# Designing a helical minibinder for a Nitrobacter HIT family protein

An arginine stands out from a helix near the end of the target chain, offering both a positive charge and a long stem for other side chains to lie against. It marks one end of a site that runs past small alanines and a glutamate into neighbouring loops. The target is a HIT family protein from an unclassified Nitrobacter, possibly a single domain of it, and the binder has 85 residues.

Target sequence: MSEAWSLHPQLDNDAVGIGDLPLSRLLLSKDANYPWLILVPRRAGAVEIIDLDHDDRASLMTEIGEVCEALKDVTGCDKLNVAALGNQVPQLHVHIIARRNGDAAWPRPVWGAAPALEYDAAELEAFMGAIRRRTGFG

Starting binder: GIKELIEGSKNLLKETRKMLIEAKDKKALKKFEKIEKIFLKAIEENKNDEKKLKKIFKGAQLLYDTTAFNVLWKQREKKRKKKKQ

Here is the predicted structure of the unmutated complex.
Amino acid sequence: MSEAWSLHPQLDNDAVGIGDLPLSRLLLSKDANYPWLILVPRRAGAVEIIDLDHDDRASLMTEIGEVCEALKDVTGCDKLNVAALGNQVPQLHVHIIARRNGDAAWPRPVWGAAPALEYDAAELEAFMGAIRRRTGFG
Amino acid sequence: GIKELIEGSKNLLKETRKMLIEAKDKKALKKFEKIEKIFLKAIEENKNDEKKLKKIFKGAQLLYDTTAFNVLWKQREKKRKKKKQ
Repeated sequence: MSEAWSLHPQLDNDAVGIGDLPLSRLLLSKDANYPWLILVPRRAGAVEIIDLDHDDRASLMTEIGEVCEALKDVTGCDKLNVAALGNQVPQLHVHIIARRNGDAAWPRPVWGAAPALEYDAAELEAFMGAIRRRTGFG
Repeated sequence: GIKELIEGSKNLLKETRKMLIEAKDKKALKKFEKIEKIFLKAIEENKNDEKKLKKIFKGAQLLYDTTAFNVLWKQREKKRKKKKQ
């Protein structure tokens, strides 16, 4: 009997679903200050990376790499930030954020740096389309 | 079919060029012109190969979406930096 996995309500509220990779759901943060993707492994009860078994940890790292490549190719960013911070939302999730010199938080981490901005609908559609195509969602 | 894939790919390239001209981004337009030549050559070389034309069409779609995002992102960043003052 498989354990039911569901996306944490706060992640569901703060992000838009892009698609499912073999292990993780890929999300886009609604904060338009940064091109900001989130991977959420679909494993019930996972809070920390060490809650994943060996094969799932390897799968997660592969997915992080693929998403990093897609994000860098689409945005041409100066730097990627990859972080698994979960003090507010304990469900295991990995942030992958495109950073540019002079962005709203540079050189600091993005947390608490600026009020969130909304995506323009056209910008959101173009970005999600580009990421989906680059990661193979079709 | 083949005809629709060729026409669709060429239209995406045309619309991508239009966006860059309207954005007045001469550097991005120069880069695009090199990529455009590659796409047009690939279309001609594969004009009877539907599988390859589908791949070319998907590439043109990616190019269009990537360009649209970056044009819009740059415009919003200019507004953000001005408003911060």

Every structure and outcome here is a computed prediction, and none has been tested by experiment.

The binder meets the target with its third helix, from Gln61 beside that arginine, the target's Arg133, to Arg80 among the target's loops. Each round makes one or two replacements in the incumbent, the best design so far.

## Round 1: Leu62Met

How does the Leu62Met variant fare against the incumbent?

Result: It is predicted to fare far worse. The binder's Leu62 rests against the target's Ala130, Arg133 and Arg134, and with methionine the binder has no reliable placement. Both residues are hydrophobic, but methionine is longer and more flexible, so this patch may need leucine's particular shape.

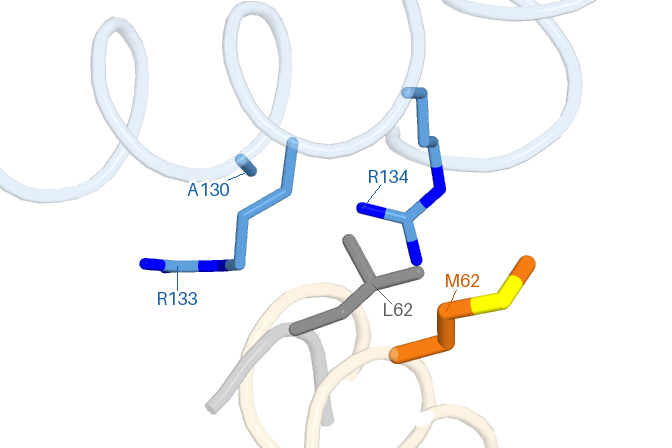
Leu62Met beside the target's Ala130, Arg133 and Arg134, with the old side chain gray, the new one orange and target residues blue. These views use one predicted model apiece and draw its polar contacts as dashes; a bond that most other predictions lack is treated as absent in the text.

## Round 2: Phe69Tyr

Suppose Phe69Tyr is introduced. What happens to binding?

Result: Probably little change, by prediction. Tyrosine lies against the target's Glu123, Ala126 and Phe127, just as phenylalanine does, and the binder's Arg76 gains contact with the target's Leu117. The shared ring seems to do the work, with the hydroxyl merely tolerated. The incumbent keeps Phe69.

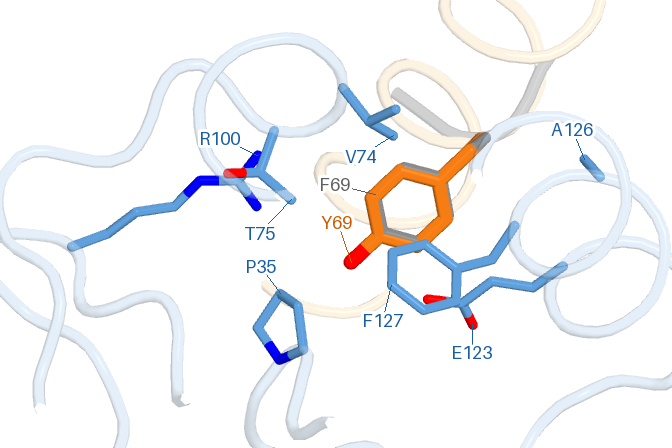
Phe69Tyr among target residues including Glu123, Ala126 and Phe127.

## Round 3: Asn70Val

Does Asn70Val help, hurt or make no difference?

Result: It hurts predicted binding badly. The binder's Asn70 hydrogen-bonds to the backbone of the target's Val74 and to its Arg100. Valine's side chain can form neither bond, which plausibly explains why the variant finds no convincing position on the target.

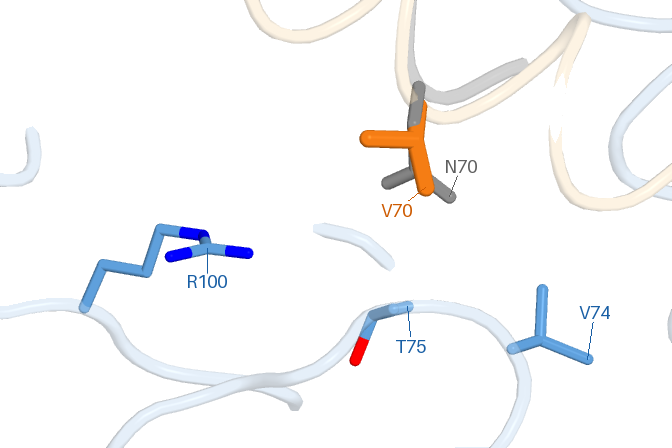
Asn70Val near the target's Val74, Thr75 and Arg100.

## Round 4: Phe69His

Does Phe69His strengthen binding?

Result: No, predicted binding gets much weaker. The way the binder docks becomes uncertain. Histidine is aromatic, but smaller and more polar than phenylalanine or tyrosine, and probably a poor partner for the target's Ala126 and Phe127.

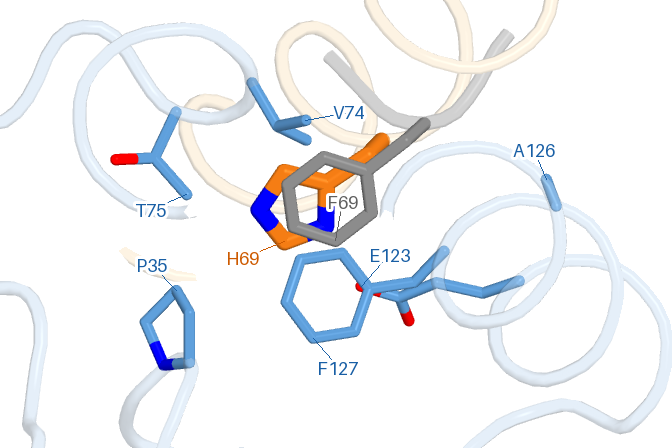
Phe69His with the target's Glu123, Ala126, Phe127 and their neighbours.

## Round 5: Leu62Ile

What should we expect from Leu62Ile?

Result: Expect far weaker binding, on this prediction. Leucine's fit against the target's Ala130, Arg133 and Arg134 gives way to a complex with no dependable arrangement. Isoleucine has the same atoms but branches closer to the backbone, again suggesting that shape matters here.

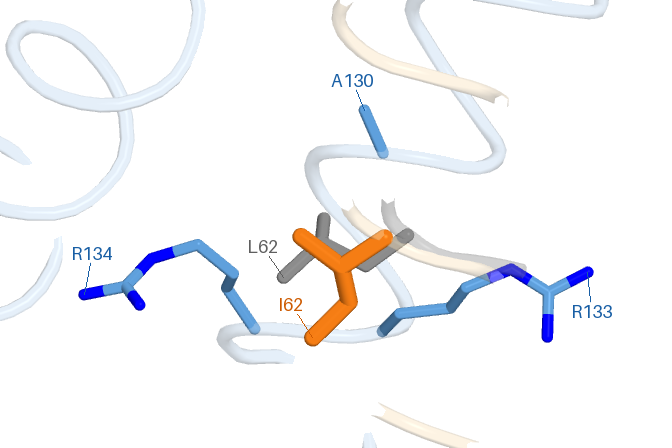
Leu62Ile facing the target's Ala130, Arg133 and Arg134.

## Round 6: Arg76Val

Can Arg76Val be regarded as beneficial?

Result: No, it is predicted to be severely detrimental. The binder's Arg76 lies against the target's Ala32, hydrogen-bonds to its backbone and forms a salt bridge with the target's Glu123. Short, uncharged valine presumably cannot tie loop and helix together in this way, and no trustworthy binding mode emerges.

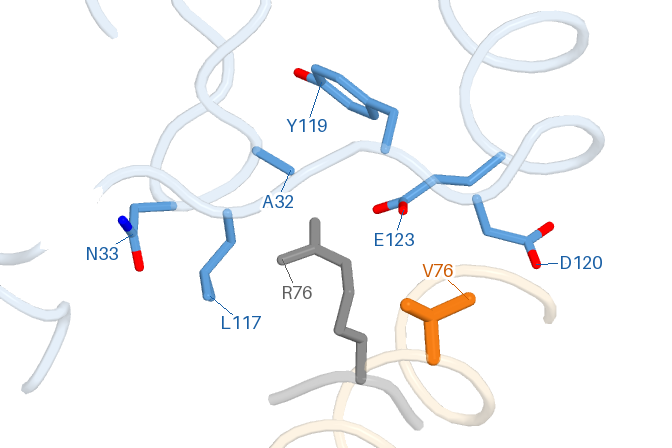
Arg76Val amid target residues including Ala32, Leu117 and Glu123.

## Round 7: Leu62Glu/Asn70Arg

How does Leu62Glu/Asn70Arg compare with the incumbent?

Result: It fares far worse in the prediction. The binder's Glu62 still touches the target's Arg133 and Arg134, but loses Ala130 and forms no salt bridge. Its Arg70 hydrogen-bonds to the backbone of the target's Asp73 and Val74, giving up the bond to Arg100.

Other contacts shift too. The binder's Phe69 leaves the target's Ala126 and, along with Trp73, meets the target's Thr75, while the binder's Arg76 trades the backbone of Ala32 for that of Glu118. The helix may be sitting differently, but neither replacement can be singled out as the cause.

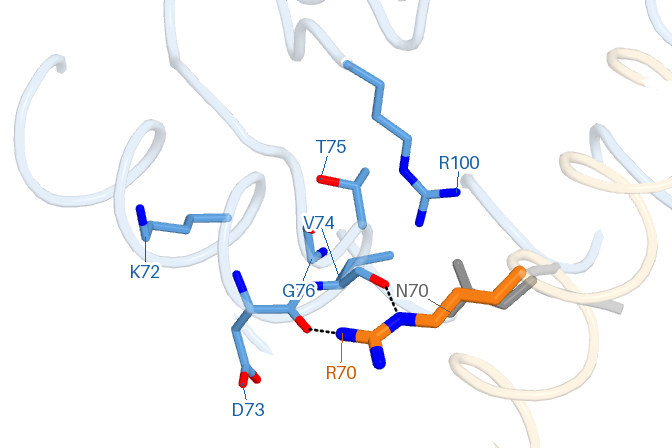
Asn70Arg, one of the two replacements, near the target's Asp73, Val74 and Arg100.

## Round 8: Leu72Thr/Glu77Leu

Suppose Leu72Thr and Glu77Leu go in together. What becomes of binding?

Result: It is predicted to weaken sharply. In the incumbent, Leu72 covers the target's Ala122 and Glu123, while Glu77 only grazes its Asn33. The variant cannot be placed with confidence. Smaller, polar threonine may leave that patch uncovered, though the change at binder position 77 could also be responsible.

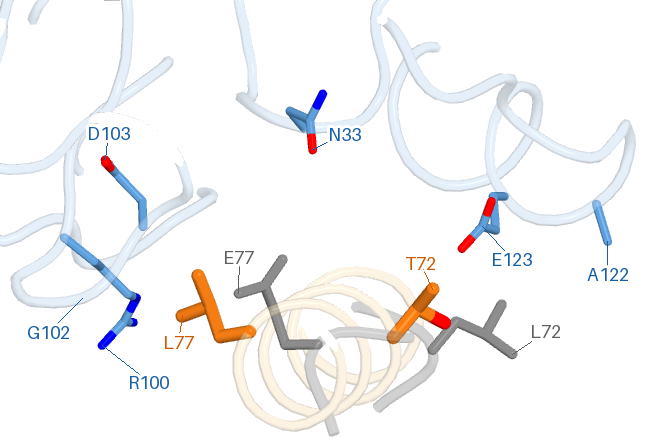
Leu72Thr/Glu77Leu with target residues including Asn33, Ala122 and Glu123.

## Round 9: Thr67Val

How would you rate Thr67Val: helpful, harmful or neutral?

Result: It helps predicted binding. Neither threonine nor valine makes lasting contact with the target, so contacts do not explain the gain. Exchanging a hydroxyl for a methyl group might improve the binder's own packing, but that is conjecture. Val67 joins the incumbent.

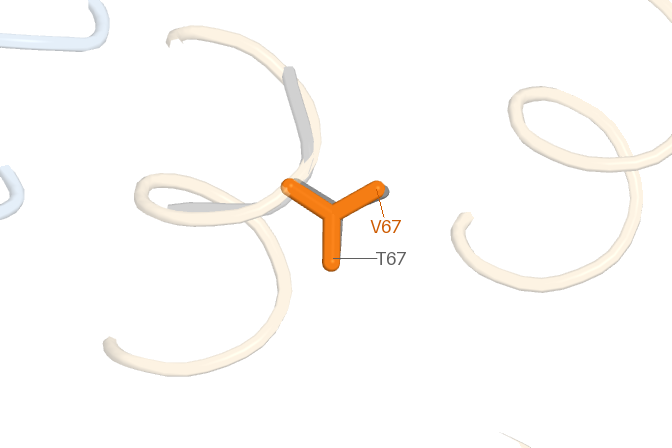
Thr67Val, with no target residue near enough to be drawn.

## Round 10: Leu62Ile/Lys81Arg

Does Leu62Ile/Lys81Arg make the binder hold more tightly?

Result: No, computed binding becomes far weaker. The binder's Ile62 reaches the target's Arg133 and Arg134 but misses Ala130. Its Lys81 only skims the target's Gly102, and Arg81 does little more, brushing Asn101 as well. The binder's Phe69 picks up the target's Val74. Since Leu62Ile alone was very damaging in round 5, it is the likelier cause.

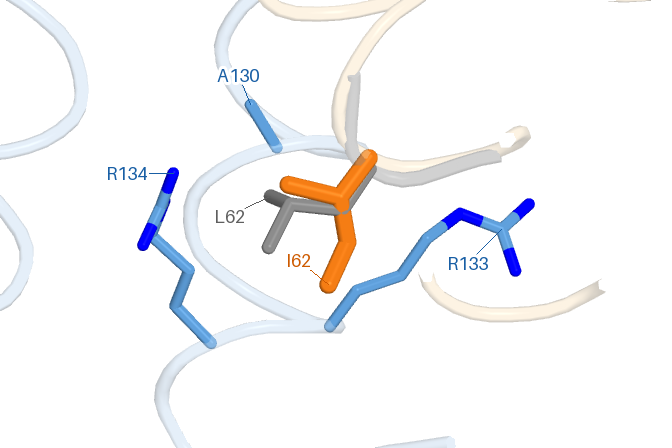
Leu62Ile, one of the two replacements, beside the target's Ala130, Arg133 and Arg134.

## Round 11: Phe69Ile

What would you expect if Phe69Ile were applied?

Result: Expect much weaker binding, according to the prediction. Isoleucine keeps the target's Ala126 and Phe127 but exchanges Glu123 for Val74. The binder's Asn70 gains a hydrogen bond to the backbone of the target's Thr75, and its Trp73 reaches the target's Ala98.

Farther along, the binder's Gln61 loses its hydrogen bond to Arg133, Leu62 leaves Ala130, and Asp65 leaves Gly129. Taken with the tyrosine and histidine results, this suggests that a broad, largely nonpolar ring at position 69 seats the whole helix.

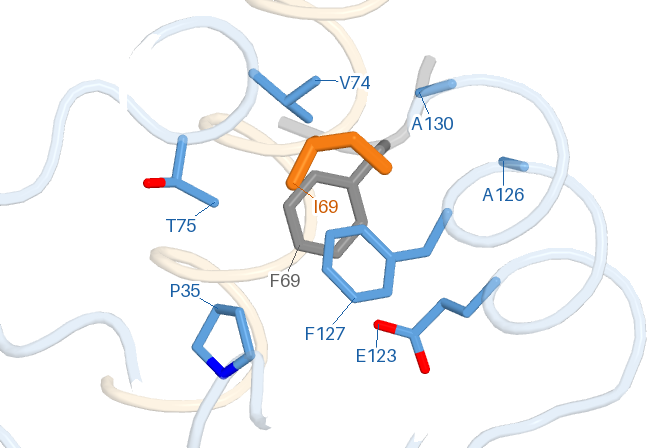
Phe69Ile among target residues including Val74, Glu123, Ala126 and Phe127.

## Round 12: Trp73Tyr

Is Trp73Tyr beneficial for engaging the target?

Result: Yes, it is predicted to be beneficial. The binder's Trp73 lay against the target's Pro35 and Arg100 at the start, but in the incumbent it only brushes them, along with Ala32, Asn33 and Glu123. Tyrosine settles against Arg100. The binder's Phe69 also gains the target's Pro35, and its Arg76 gains Leu117. A smaller ring may let this stretch of helix nestle closer. Tyr73 is carried forward with Val67.

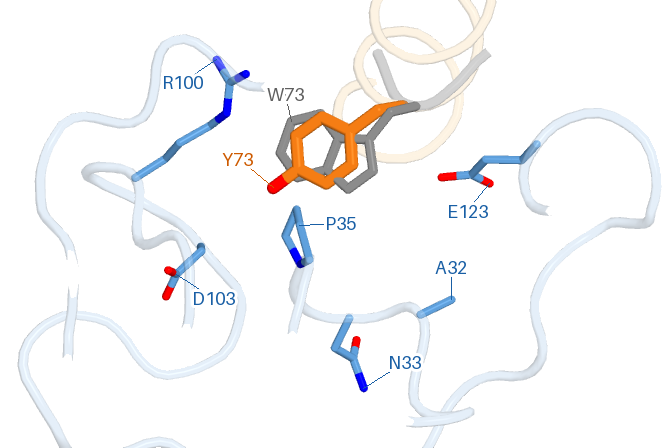
Trp73Tyr near target residues including Pro35, Arg100 and Glu123.

## Round 13: Leu72Phe

How does Leu72Phe fare against the incumbent?

Result: It is predicted to fare worse. Phenylalanine touches the target's Ala122 and Glu123 as leucine does, and the binder's Arg80 adds contact with the target's Asp103. The contacts offer no clear reason for the decline, though the rigid ring may fit less comfortably. Leu72 stays.

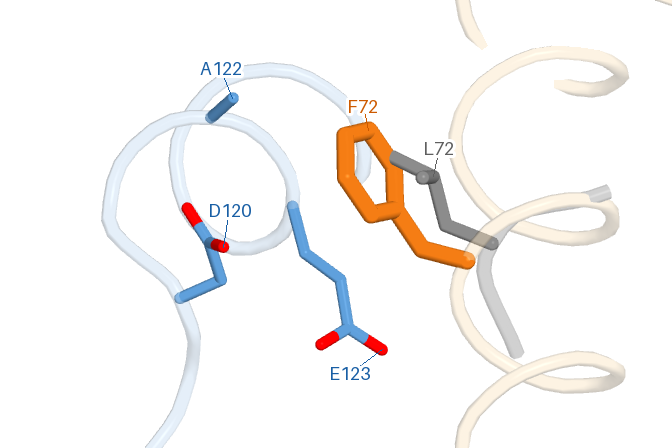
Leu72Phe beside the target's Asp120, Ala122 and Glu123.

## Round 14: Asp65Phe/Arg76Tyr

Suppose we introduce Asp65Phe/Arg76Tyr. What happens to binding?

Result: It would probably weaken greatly, as modelled. The binder's Asp65 lies over the target's Gly129 and Ala130 and forms a salt bridge with Arg133, while its Arg76 bridges to Glu123 and contacts Ala32 and Leu117. The rings remove both charge pairs, and the variant has no well-defined place on the target. Losing Arg76 was already costly in round 6, so we cannot judge Phe65 by itself.

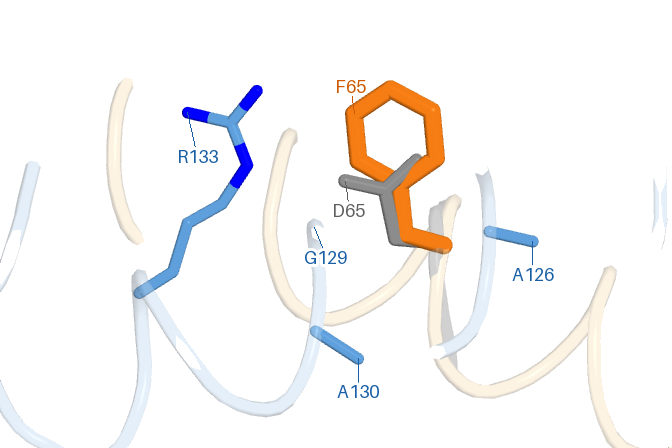
Asp65Phe, with the variant laid onto the earlier design's pose, near the target's Ala126, Gly129, Ala130 and Arg133.

## Round 15: Tyr73Phe

Is Tyr73Phe a help, a hindrance or neutral?

Result: About neutral, by prediction. Phenylalanine rests on the target's Pro35, whereas tyrosine rests on its Arg100. The binder's Asn70 loses its hydrogen bond to Arg100, and its Arg76 lets go of Leu117, at no evident net cost. Ring size therefore seems to matter more than the hydroxyl. The incumbent keeps Tyr73.

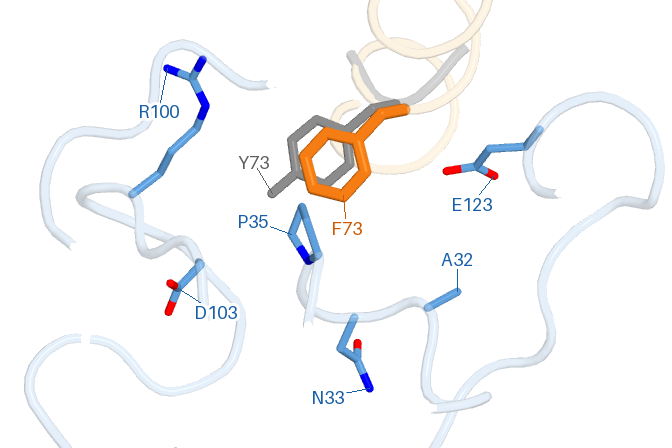
Tyr73Phe with the target's Pro35, Arg100 and nearby residues.

## Round 16: Gln61Glu/Asp65Tyr

Does Gln61Glu/Asp65Tyr strengthen binding?

Result: Yes, it strengthens predicted binding. At binder position 61, glutamine's hydrogen bond to the target's Arg133 becomes a salt bridge from glutamate, which still lies along the arginine. Tyr65 gives up aspartate's salt bridge but spreads across the target's Ala126, Gly129, Ala130 and Arg133.

The charge pairing thus moves one helical turn, while a ring covers a surface that glycine and alanines leave open. That is a plausible explanation, although neither replacement is tried alone. Both enter the incumbent.

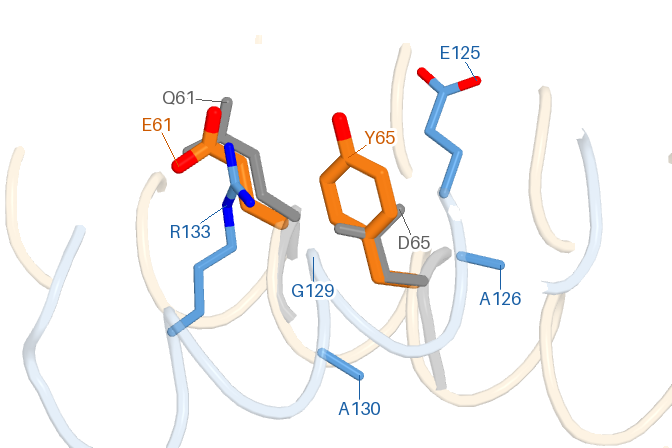
Gln61Glu/Asp65Tyr beside the target's Glu125, Ala126, Gly129, Ala130 and Arg133.

## The best design

The best design carries Gln61Glu/Asp65Tyr/Thr67Val/Trp73Tyr. It is predicted to bind far better than the starting binder, with a confidently modelled interface.

Final binder: GIKELIEGSKNLLKETRKMLIEAKDKKALKKFEKIEKIFLKAIEENKNDEKKLKKIFKGAELLYYTVAFNVLYKQREKKRKKKKQ

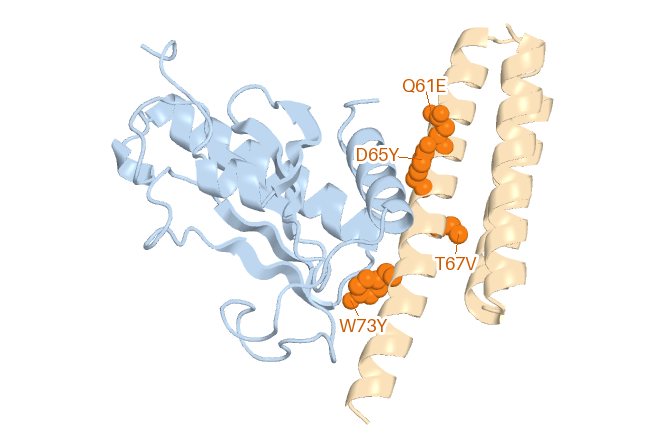
The whole final complex, with the target pale blue, the binder pale orange and the side chains that differ from the start as orange spheres.

## What this target wants

Around the target's Arg133, the predictions favor Glu61 and Tyr65 as a pair, supplying a negative charge and a flat covering ring. They favor leucine at binder position 62, where even methionine and isoleucine do poorly.

In the middle of the binder's helix, they favor phenylalanine or tyrosine at 69 over histidine or isoleucine, and hydrogen-bonding asparagine at 70 over valine. Leucine suits 72 better than phenylalanine, and tyrosine or phenylalanine suits 73 better than tryptophan. Away from the target, valine is preferred to threonine at 67.

Toward the loops, they favor keeping Arg76 to link the target's Ala32 and Glu123. The binder's Thr66, against the target's Val74, and Arg80, by its Gly102 and Ala104, also contribute contacts but are never varied. Above all, the predictions argue against reshaping Leu62, shrinking the ring at 69, or exchanging Asn70 or Arg76 for a nonpolar side chain.